Interviewer: The target is the ChsH2 rubredoxin-like zinc ribbon domain-containing protein from Actinomycetes: MTTPAIPDARVIGGEWIHRDGDHATLTITKCHNCGSTWFPPRDVCSSCASADTEETTTADHGIAYASTVVRIGPAAFRPPYVLAYVDISDVRVLAHVDALEALPPGTPVTLRVGPIGADENGEFSSYLVAETAGGAR

The starting minibinder is: GVELTPEELARVRREFEDAFDQHFHLYAEAMGGLSEEEVEELRRKYKRDNGPDFEDLYYAMLRRALEEKRRRQ

Structure prediction before any mutation:
Amino acid sequence: MTTPAIPDARVIGGEWIHRDGDHATLTITKCHNCGSTWFPPRDVCSSCASADTEETTTADHGIAYASTVVRIGPAAFRPPYVLAYVDISDVRVLAHVDALEALPPGTPVTLRVGPIGADENGEFSSYLVAETAGGAR
Amino acid sequence: GVELTPEELARVRREFEDAFDQHFHLYAEAMGGLSEEEVEELRRKYKRDNGPDFEDLYYAMLRRALEEKRRRQ
Repeated sequence: MTTPAIPDARVIGGEWIHRDGDHATLTITKCHNCGSTWFPPRDVCSSCASADTEETTTADHGIAYASTVVRIGPAAFRPPYVLAYVDISDVRVLAHVDALEALPPGTPVTLRVGPIGADENGEFSSYLVAETAGGAR
Repeated sequence: GVELTPEELARVRREFEDAFDQHFHLYAEAMGGLSEEEVEELRRKYKRDNGPDFEDLYYAMLRRALEEKRRRQ
């Protein structure tokens, strides 16, 4: 069974996002010269300028490193909203959080695709994280 | 107590700038159709207008770096 594309939903950054059921993974770049990893993907290492890079995929889960509530931000993201800088595989990814308050450091999270905002053209989605159900309580 | 070295502070700053750039990049993608000049102008405005809440993220990252260093000692 395969999950079909969702043609009606706007998914921002969709070329970097791989869906697997209710979860998602992200495309990242790894540098073979210095070992740095990056998100979003780049053709040239931002650390050492090498073009000797490859694309690979993250896990679908991570650990919150730091989090905040954005109260004054782009109207399209509908402040207030929660962001977390999350350790996923070998990268740190800043993601919207499906929550009302900042995540404590160390909170396990699952990477998903879901709504992050809206504009005059309607609602749009992208990668976001939610607290892993078994880890919170 | 424990303090971060200038090199450690610079690393936290770079990580914070990466976080800010990731969030801004996502916003710019949502807006669509912008030239590189328009993106750069939007970045400056975005950083000026929305910086305070991202400053809280930066301080949260500093606290995490200090806690990690403390545990290593």

Designer: Every structure and effect on binding here comes from computational prediction, not measurement.

Interviewer: Binder D18 grazes target Y85, and binder A19 rests on target Y85 and L94. Would D18F with A19M be a gain or a loss for binding?

Designer: A large predicted loss, so the start remains the running best. F18 reaches target W38 and M19 keeps alanine's partners, but binder Q22 and D53 lose hydrogen bonds to the target backbone. The added bulk may shift the binder.

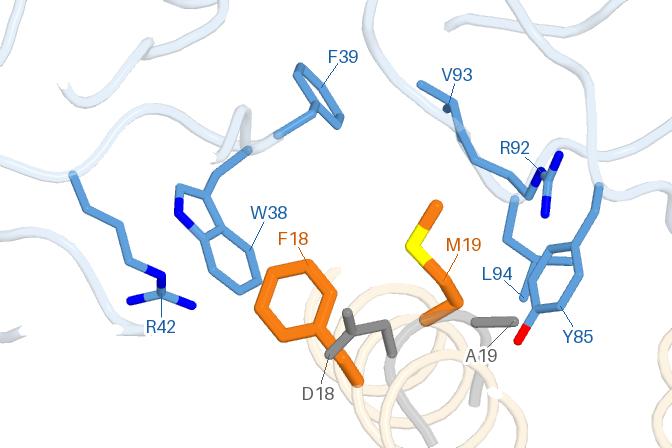
A19M and D18F near target W38, Y85 and L94, with old side chains gray, new ones orange and target residues blue. Only one of the repeated predictions is pictured each time, with dashes for its possible hydrogen bonds; the text follows the consensus of the predictions, so the two can differ.

Interviewer: Binder Q22 hydrogen-bonds to the backbone of target R92 and L94, H23 bonds to target Y81, and Y46 touches target P74. Is Q22E with H23N and Y46F bad news?

Designer: Yes, predicted binding suffers badly, and no reliable pose emerges. Disturbed hydrogen bonding could be responsible, but no single substitution can be blamed.

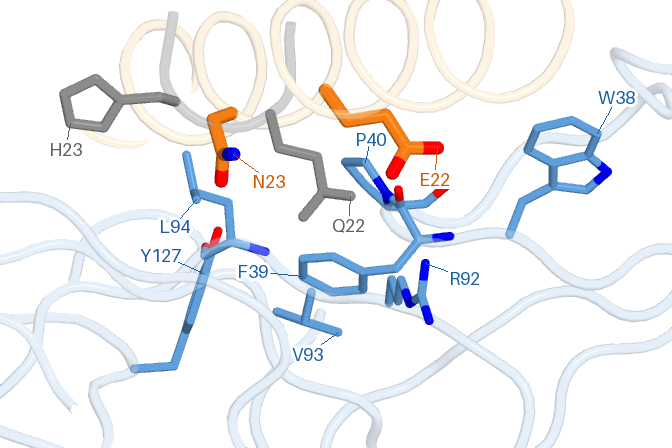
H23N and Q22E overlaid on the earlier pose, near target R92, V93 and L94.

Interviewer: Binder A19 and Q22 both meet target L94, while R64 bonds to the backbone of target A64 and Y65. What happens with A19W, Q22M and R64I?

Designer: Modelled binding deteriorates sharply, with no dependable placement. Tryptophan may be too large for alanine's space.

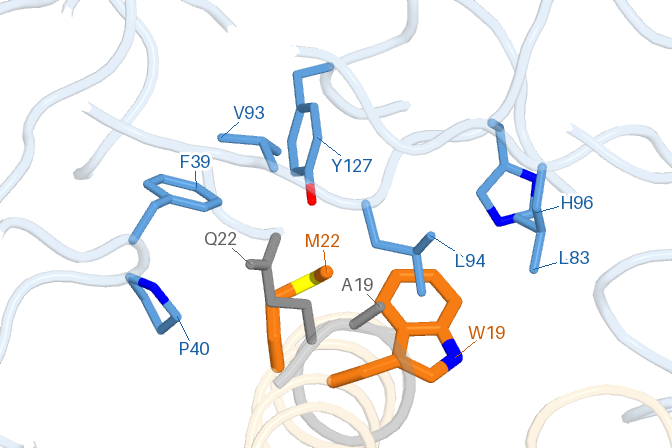
Q22M and A19W near target P40, L83 and L94.

Interviewer: Binder N50 touches target G73. Does N50Y, with A19D and Q22N beside target L94, make a better binder?

Designer: No, a much worse one in the prediction. Y50 bonds to target Y81, but binder H23 loses its own bond there, and N22 turns toward target F39 and P40. D19 puts a charge against greasy target L94, which is probably costly.

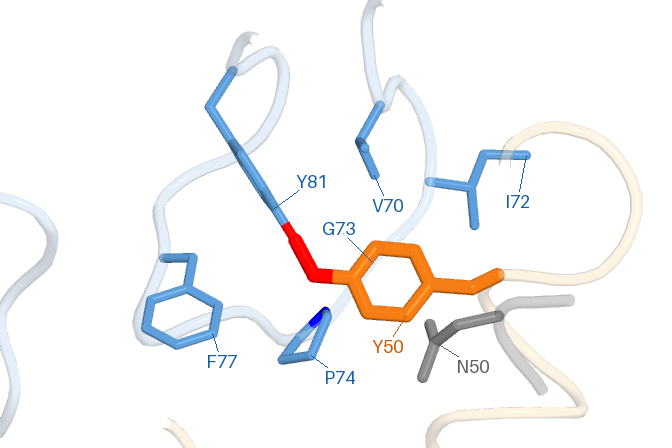
N50Y near target V70, P74 and Y81.

Interviewer: Binder H23 sits among target F77, Y81, L83 and L94, H25 touches target W16, and D53 bonds to the backbone of target R71 and I72. Would H23L, H25F and D53M be a gain or a loss?

Designer: A large computed loss. L23 keeps only target L94, F25 moves to target P40, and M53 lies along target V70, G73 and P74. Hydrophobic contact apparently cannot replace the lost hydrogen bonds.

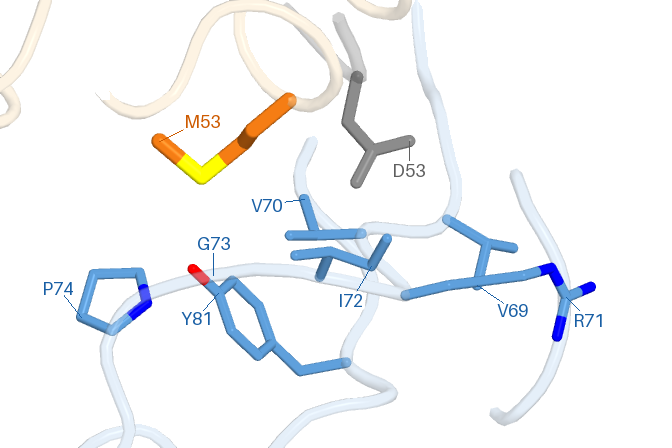
D53M near target V70, R71 and I72.

Interviewer: Binder L26 nestles against target I12, I116 and Y127, while D53 and R64 grip the target backbone. Are L26E, D53L and R64F bad news?

Designer: Yes, expected binding falls steeply, and the pose is uncertain. Putting charge in a greasy patch while removing backbone bonds plausibly hurts both helices.

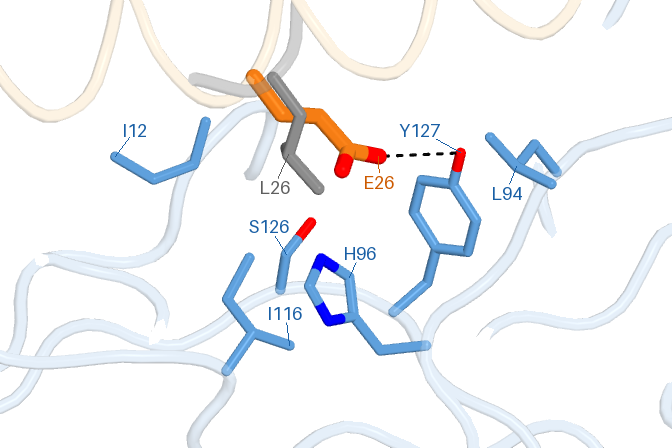
L26E near target I12, I116 and Y127.

Interviewer: Binder H25 touches target W16, and L57 lies across the target strand at A66, S67 and T68. What happens with H25Y and L57N?

Designer: Predicted binding deteriorates greatly, without a trustworthy pose. Polar asparagine may cover that strand poorly.

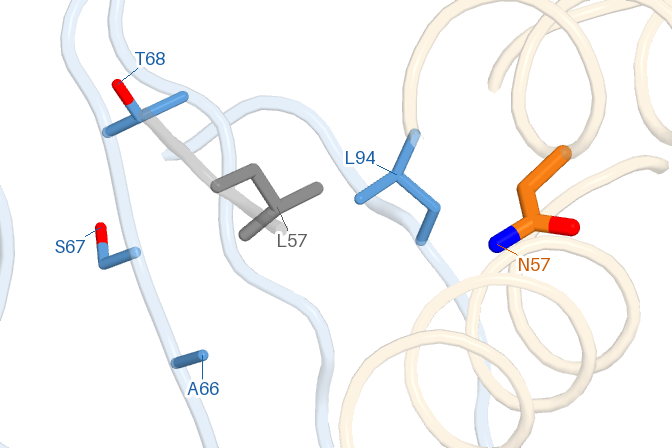
L57N overlaid on the earlier pose, near target A66, S67 and T68.

Interviewer: Binder E15 forms a salt bridge with target R92, Q22 bonds to the nearby target backbone, and V39 has no lasting contact. Do E15Q, Q22F and V39K improve the binder?

Designer: No, it is predicted to be worse. F22 finds target W16, F39, P40 and Y127, and K39 stays uninvolved. Losing the salt bridge and glutamine's hydrogen bonds may outweigh the aromatic packing here.

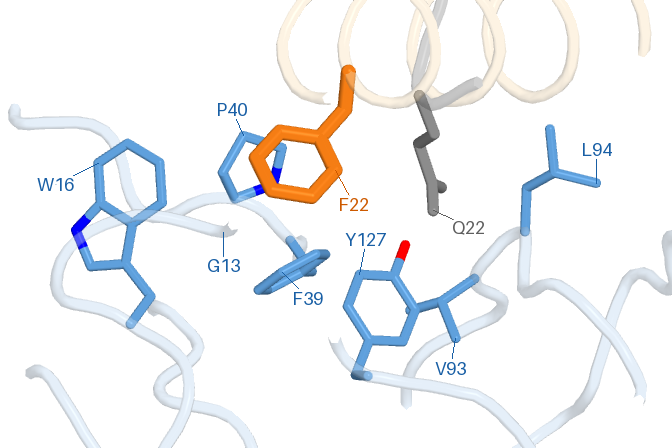
Q22F near target W16, F39, P40 and Y127.

Interviewer: Binder L26 meets target I12, L57 covers target A66 to T68, and R64 leans on target Y65 and P105. Are L26K, L57Q and R64P a gain or a loss?

Designer: A heavy modelled loss. K26 keeps its neighbours and bonds to target H96, but Q57 only skims target T68 and P64 loses contact. Proline may also distort the second helix.

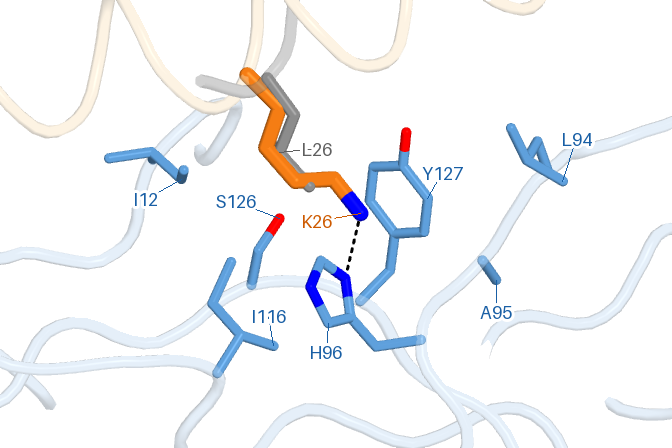
L26K near target I12, H96 and Y127.

Interviewer: Binder Q22 holds target R92 and L94, L57 covers the target strand, and E68 brushes target Y65. Are Q22V, L57V and E68G bad news?

Designer: Yes, predicted binding suffers severely, with no settled pose. Valine has less reach, and both it and glycine tend to weaken helices, which may contribute.

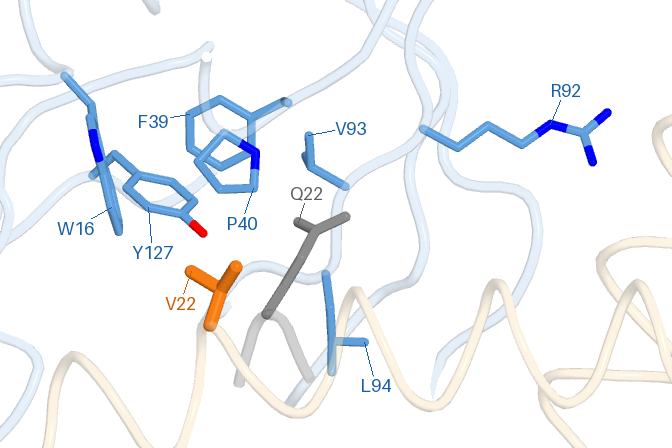
Q22V near target R92, V93 and L94.

Interviewer: Binder A30 fits against target I12 and F124, and L57 against target A66 to T68. What happens with A30L and L57K?

Designer: Computed binding drops sharply, and placement is unreliable. Crowding at 30 or charge at 57 could explain it.

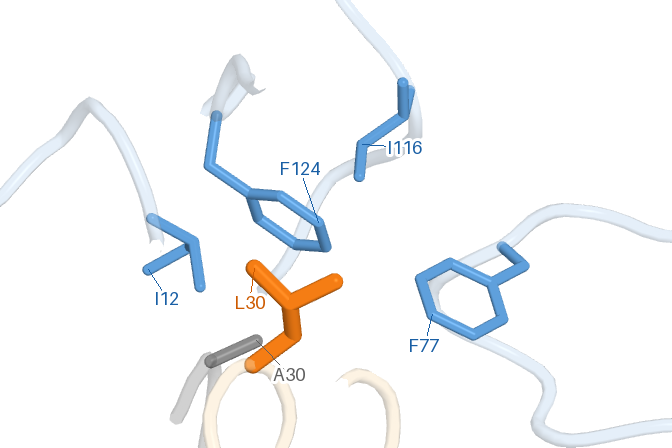
A30L near target I12 and F124.

Interviewer: Binder E15 pairs with target R92, A19 touches target Y85 and L94, and N50 meets target G73. Do E15Q, A19D and N50M make a better binder?

Designer: No, a worse one by prediction, so the start still leads. M50 reaches target V70 and P74, and D19 bonds to target Y85. However, the salt bridge and binder Q22's bonds to the target backbone disappear, probably costing more.

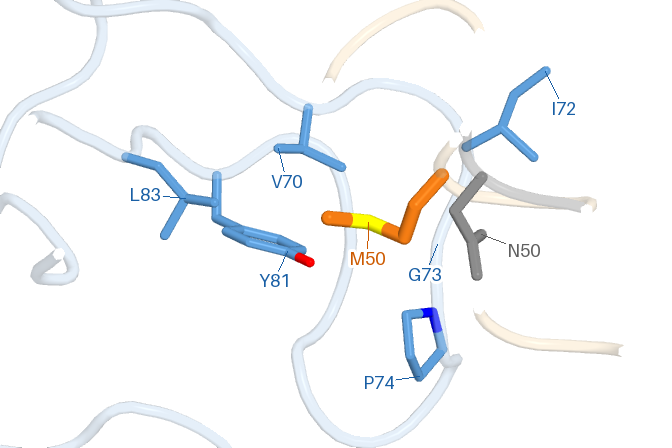
N50M near target V70, G73 and P74.

Interviewer: Binder N50 touches target G73, and A60 grazes target A66 and S67. Would N50M with A60Q be a gain or a loss?

Designer: A predicted gain, and this variant becomes the running best. M50 adds hydrophobic contact with target V70, Q60 meets target A66 and bonds to the backbone of target S67, and binder D56 bonds to target T68. The longer side chains seem to bridge gaps, though their contributions cannot be separated.

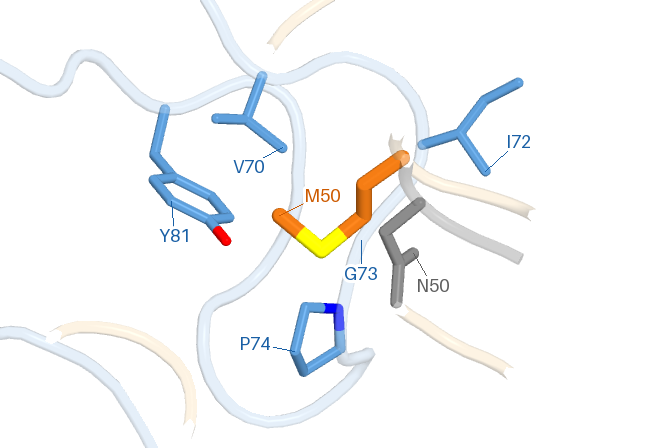
N50M near target V70, I72 and G73.

Interviewer: In that design, binder H25 has no stable contact, L26 meets target I12, I116 and Y127, and A30 meets target I12 and F124. Are H25D, L26M and A30R bad news?

Designer: Yes, modelled binding suffers. D25 stays free and M26 loses target I116. R30 forms a salt bridge with target D119 but approaches target R10, where repulsion may offset the benefit.

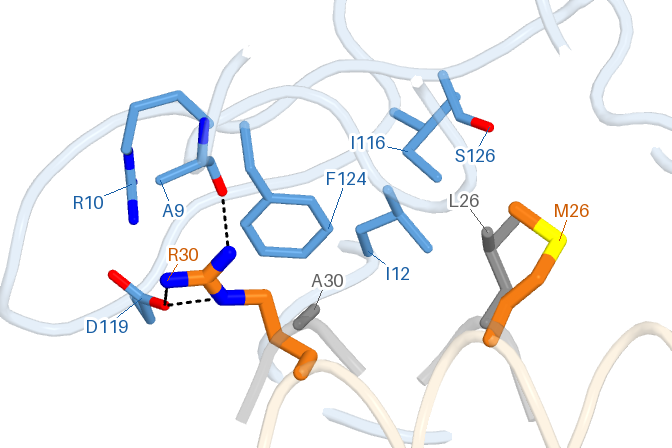
L26M and A30R near target R10, I12 and D119.

Interviewer: Binder Q22 still bonds to the backbone of target R92 and L94, and E41 lacks a regular partner. What happens with Q22F and E41A?

Designer: Binding is expected to deteriorate. F22 meets target W16, F39, P40 and Y127, while A41 remains apart. Binder L26, M50 and D53 each give up contact, so accommodating the ring may unsettle the fit here.

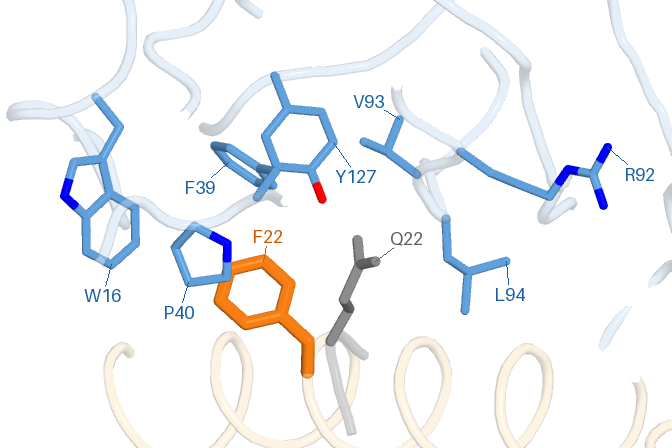
Q22F near target W16, F39, P40 and Y127.

Interviewer: Binder D56 bonds to target T68, and R64 bonds to the backbone of target Y65 while touching target P105. Do D56I and R64I make a better binder?

Designer: No, predicted binding is about the same, and the running best stands. I56 only brushes target T68, while I64 keeps the packing against target Y65 and P105. These particular hydrogen bonds appear dispensable.

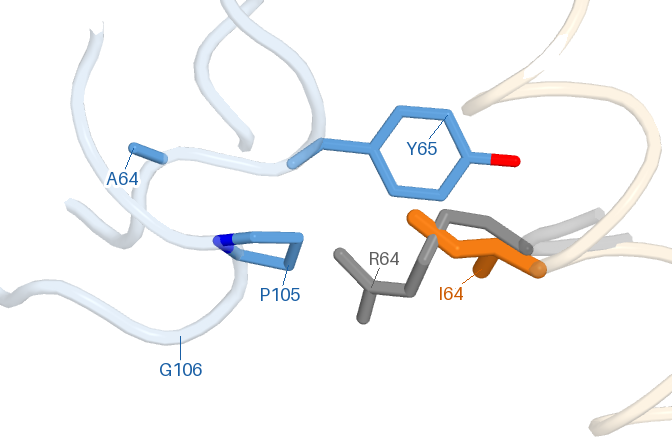
R64I near target Y65 and P105.

Interviewer: Binder A19 rests on target Y85 and L94, L26 on the patch around target I12, and D49 grazes target I72. Are A19E, L26K and D49F a gain or a loss?

Designer: A large predicted loss, with no convincing pose. Placing charges against hydrophobic surfaces is a likely cause.

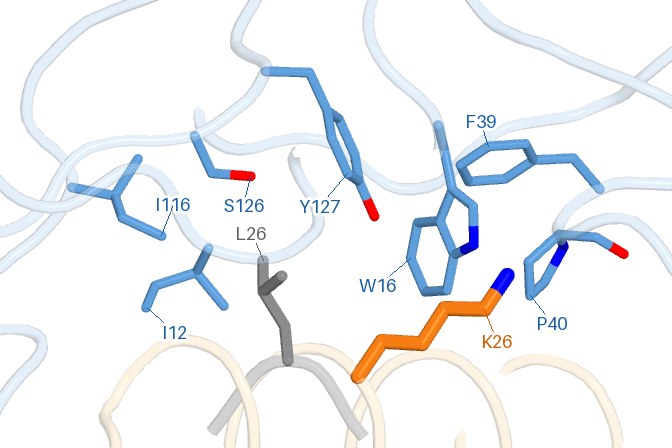
L26K overlaid on the earlier pose, near target I12, I116 and Y127.

Interviewer: With binder A19 against target Y85 and L94, and L57 across target A66 to T68, is A19D with L57A bad news?

Designer: Yes, computed binding suffers greatly, and the arrangement is uncertain. Aspartate may bury a charge while alanine leaves a gap.

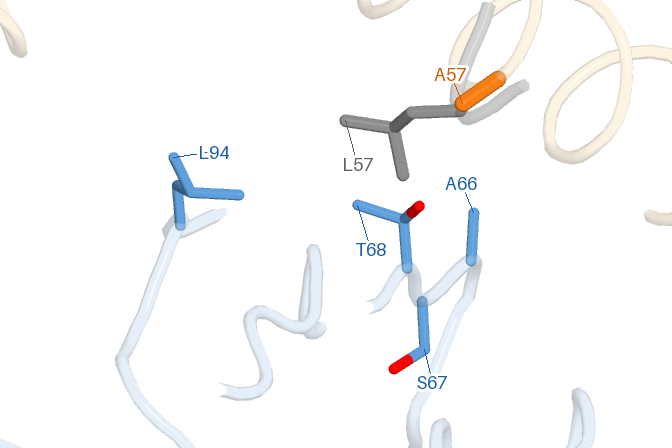
L57A overlaid on the earlier pose, near target A66, S67 and T68.

Interviewer: Binder F16 has no persistent target contact, Q22 bonds to the backbone of target R92 and L94, and D49 skims target I72. What happens with F16V, Q22F and D49E?

Designer: Predicted binding improves, and all three are kept. F22 settles against target W16, F39, P40 and L94, the longer E49 reaches target I72, and V16 stays off the interface. Since Q22F also appears in losing variants, its value probably depends on context. A smaller residue at binder position 16 might let the helices adjust, but the contacts do not establish that.

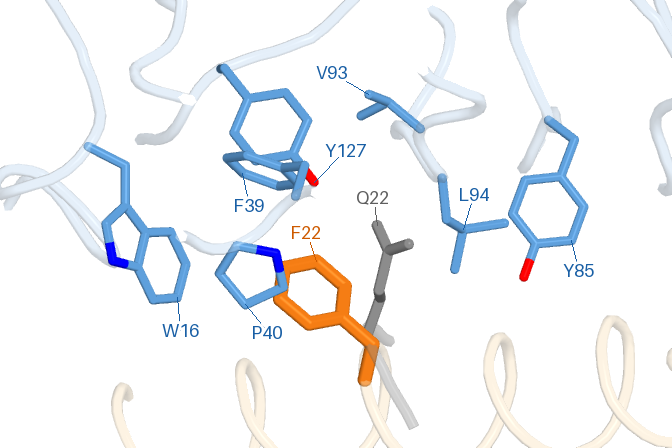
Q22F near target W16, F39, P40 and L94.

Interviewer: Which design is best overall?

Designer: The one carrying F16V, Q22F, D49E, N50M and A60Q. It has a confidently modelled interface and is predicted to bind far better than the start: GVELTPEELARVRREVEDAFDFHFHLYAEAMGGLSEEEVEELRRKYKREMGPDFEDLYYQMLRRALEEKRRRQ

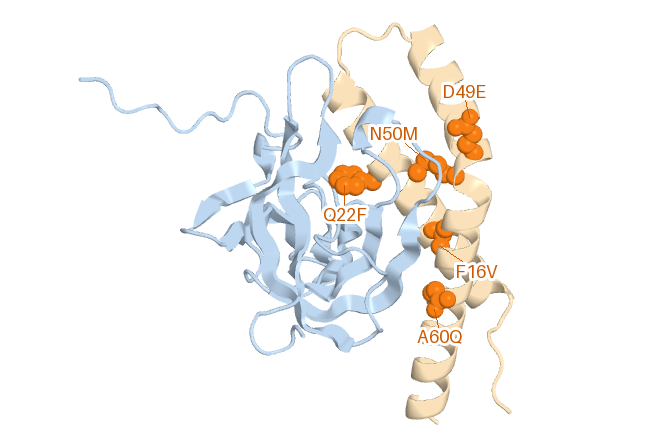
The final complex, with the target pale blue, the binder pale orange and side chains that differ from the start as orange spheres.

Interviewer: What does this target want from a binder?

Designer: On the binder's first helix, the predictions favor E15 pairing with target R92, a small A19 against target Y85 and L94, H23 bonding to target Y81, and a compact A30 beside target I12 and F124. Position 22 can use glutamine to hold the target backbone or, with suitable accompanying substitutions, phenylalanine against target W16, F39 and P40.

On the second helix, they favor E49 and M50 along the target's V70 to P74 stretch, D53 bonding to its backbone, and leucine at 57 covering target A66 to T68. Binder position 64 appears to need packing against target Y65 more than a hydrogen bond. Binder Q60 arrives with a gain, but its contacts do not persist in the final model.

They disfavor bulk or charge at binder position 19, charge at 26, larger residues at 30, hydrophobic replacements for D53, and shorter or polar replacements for L57. Because every variant combines substitutions, each of these preferences is an inference.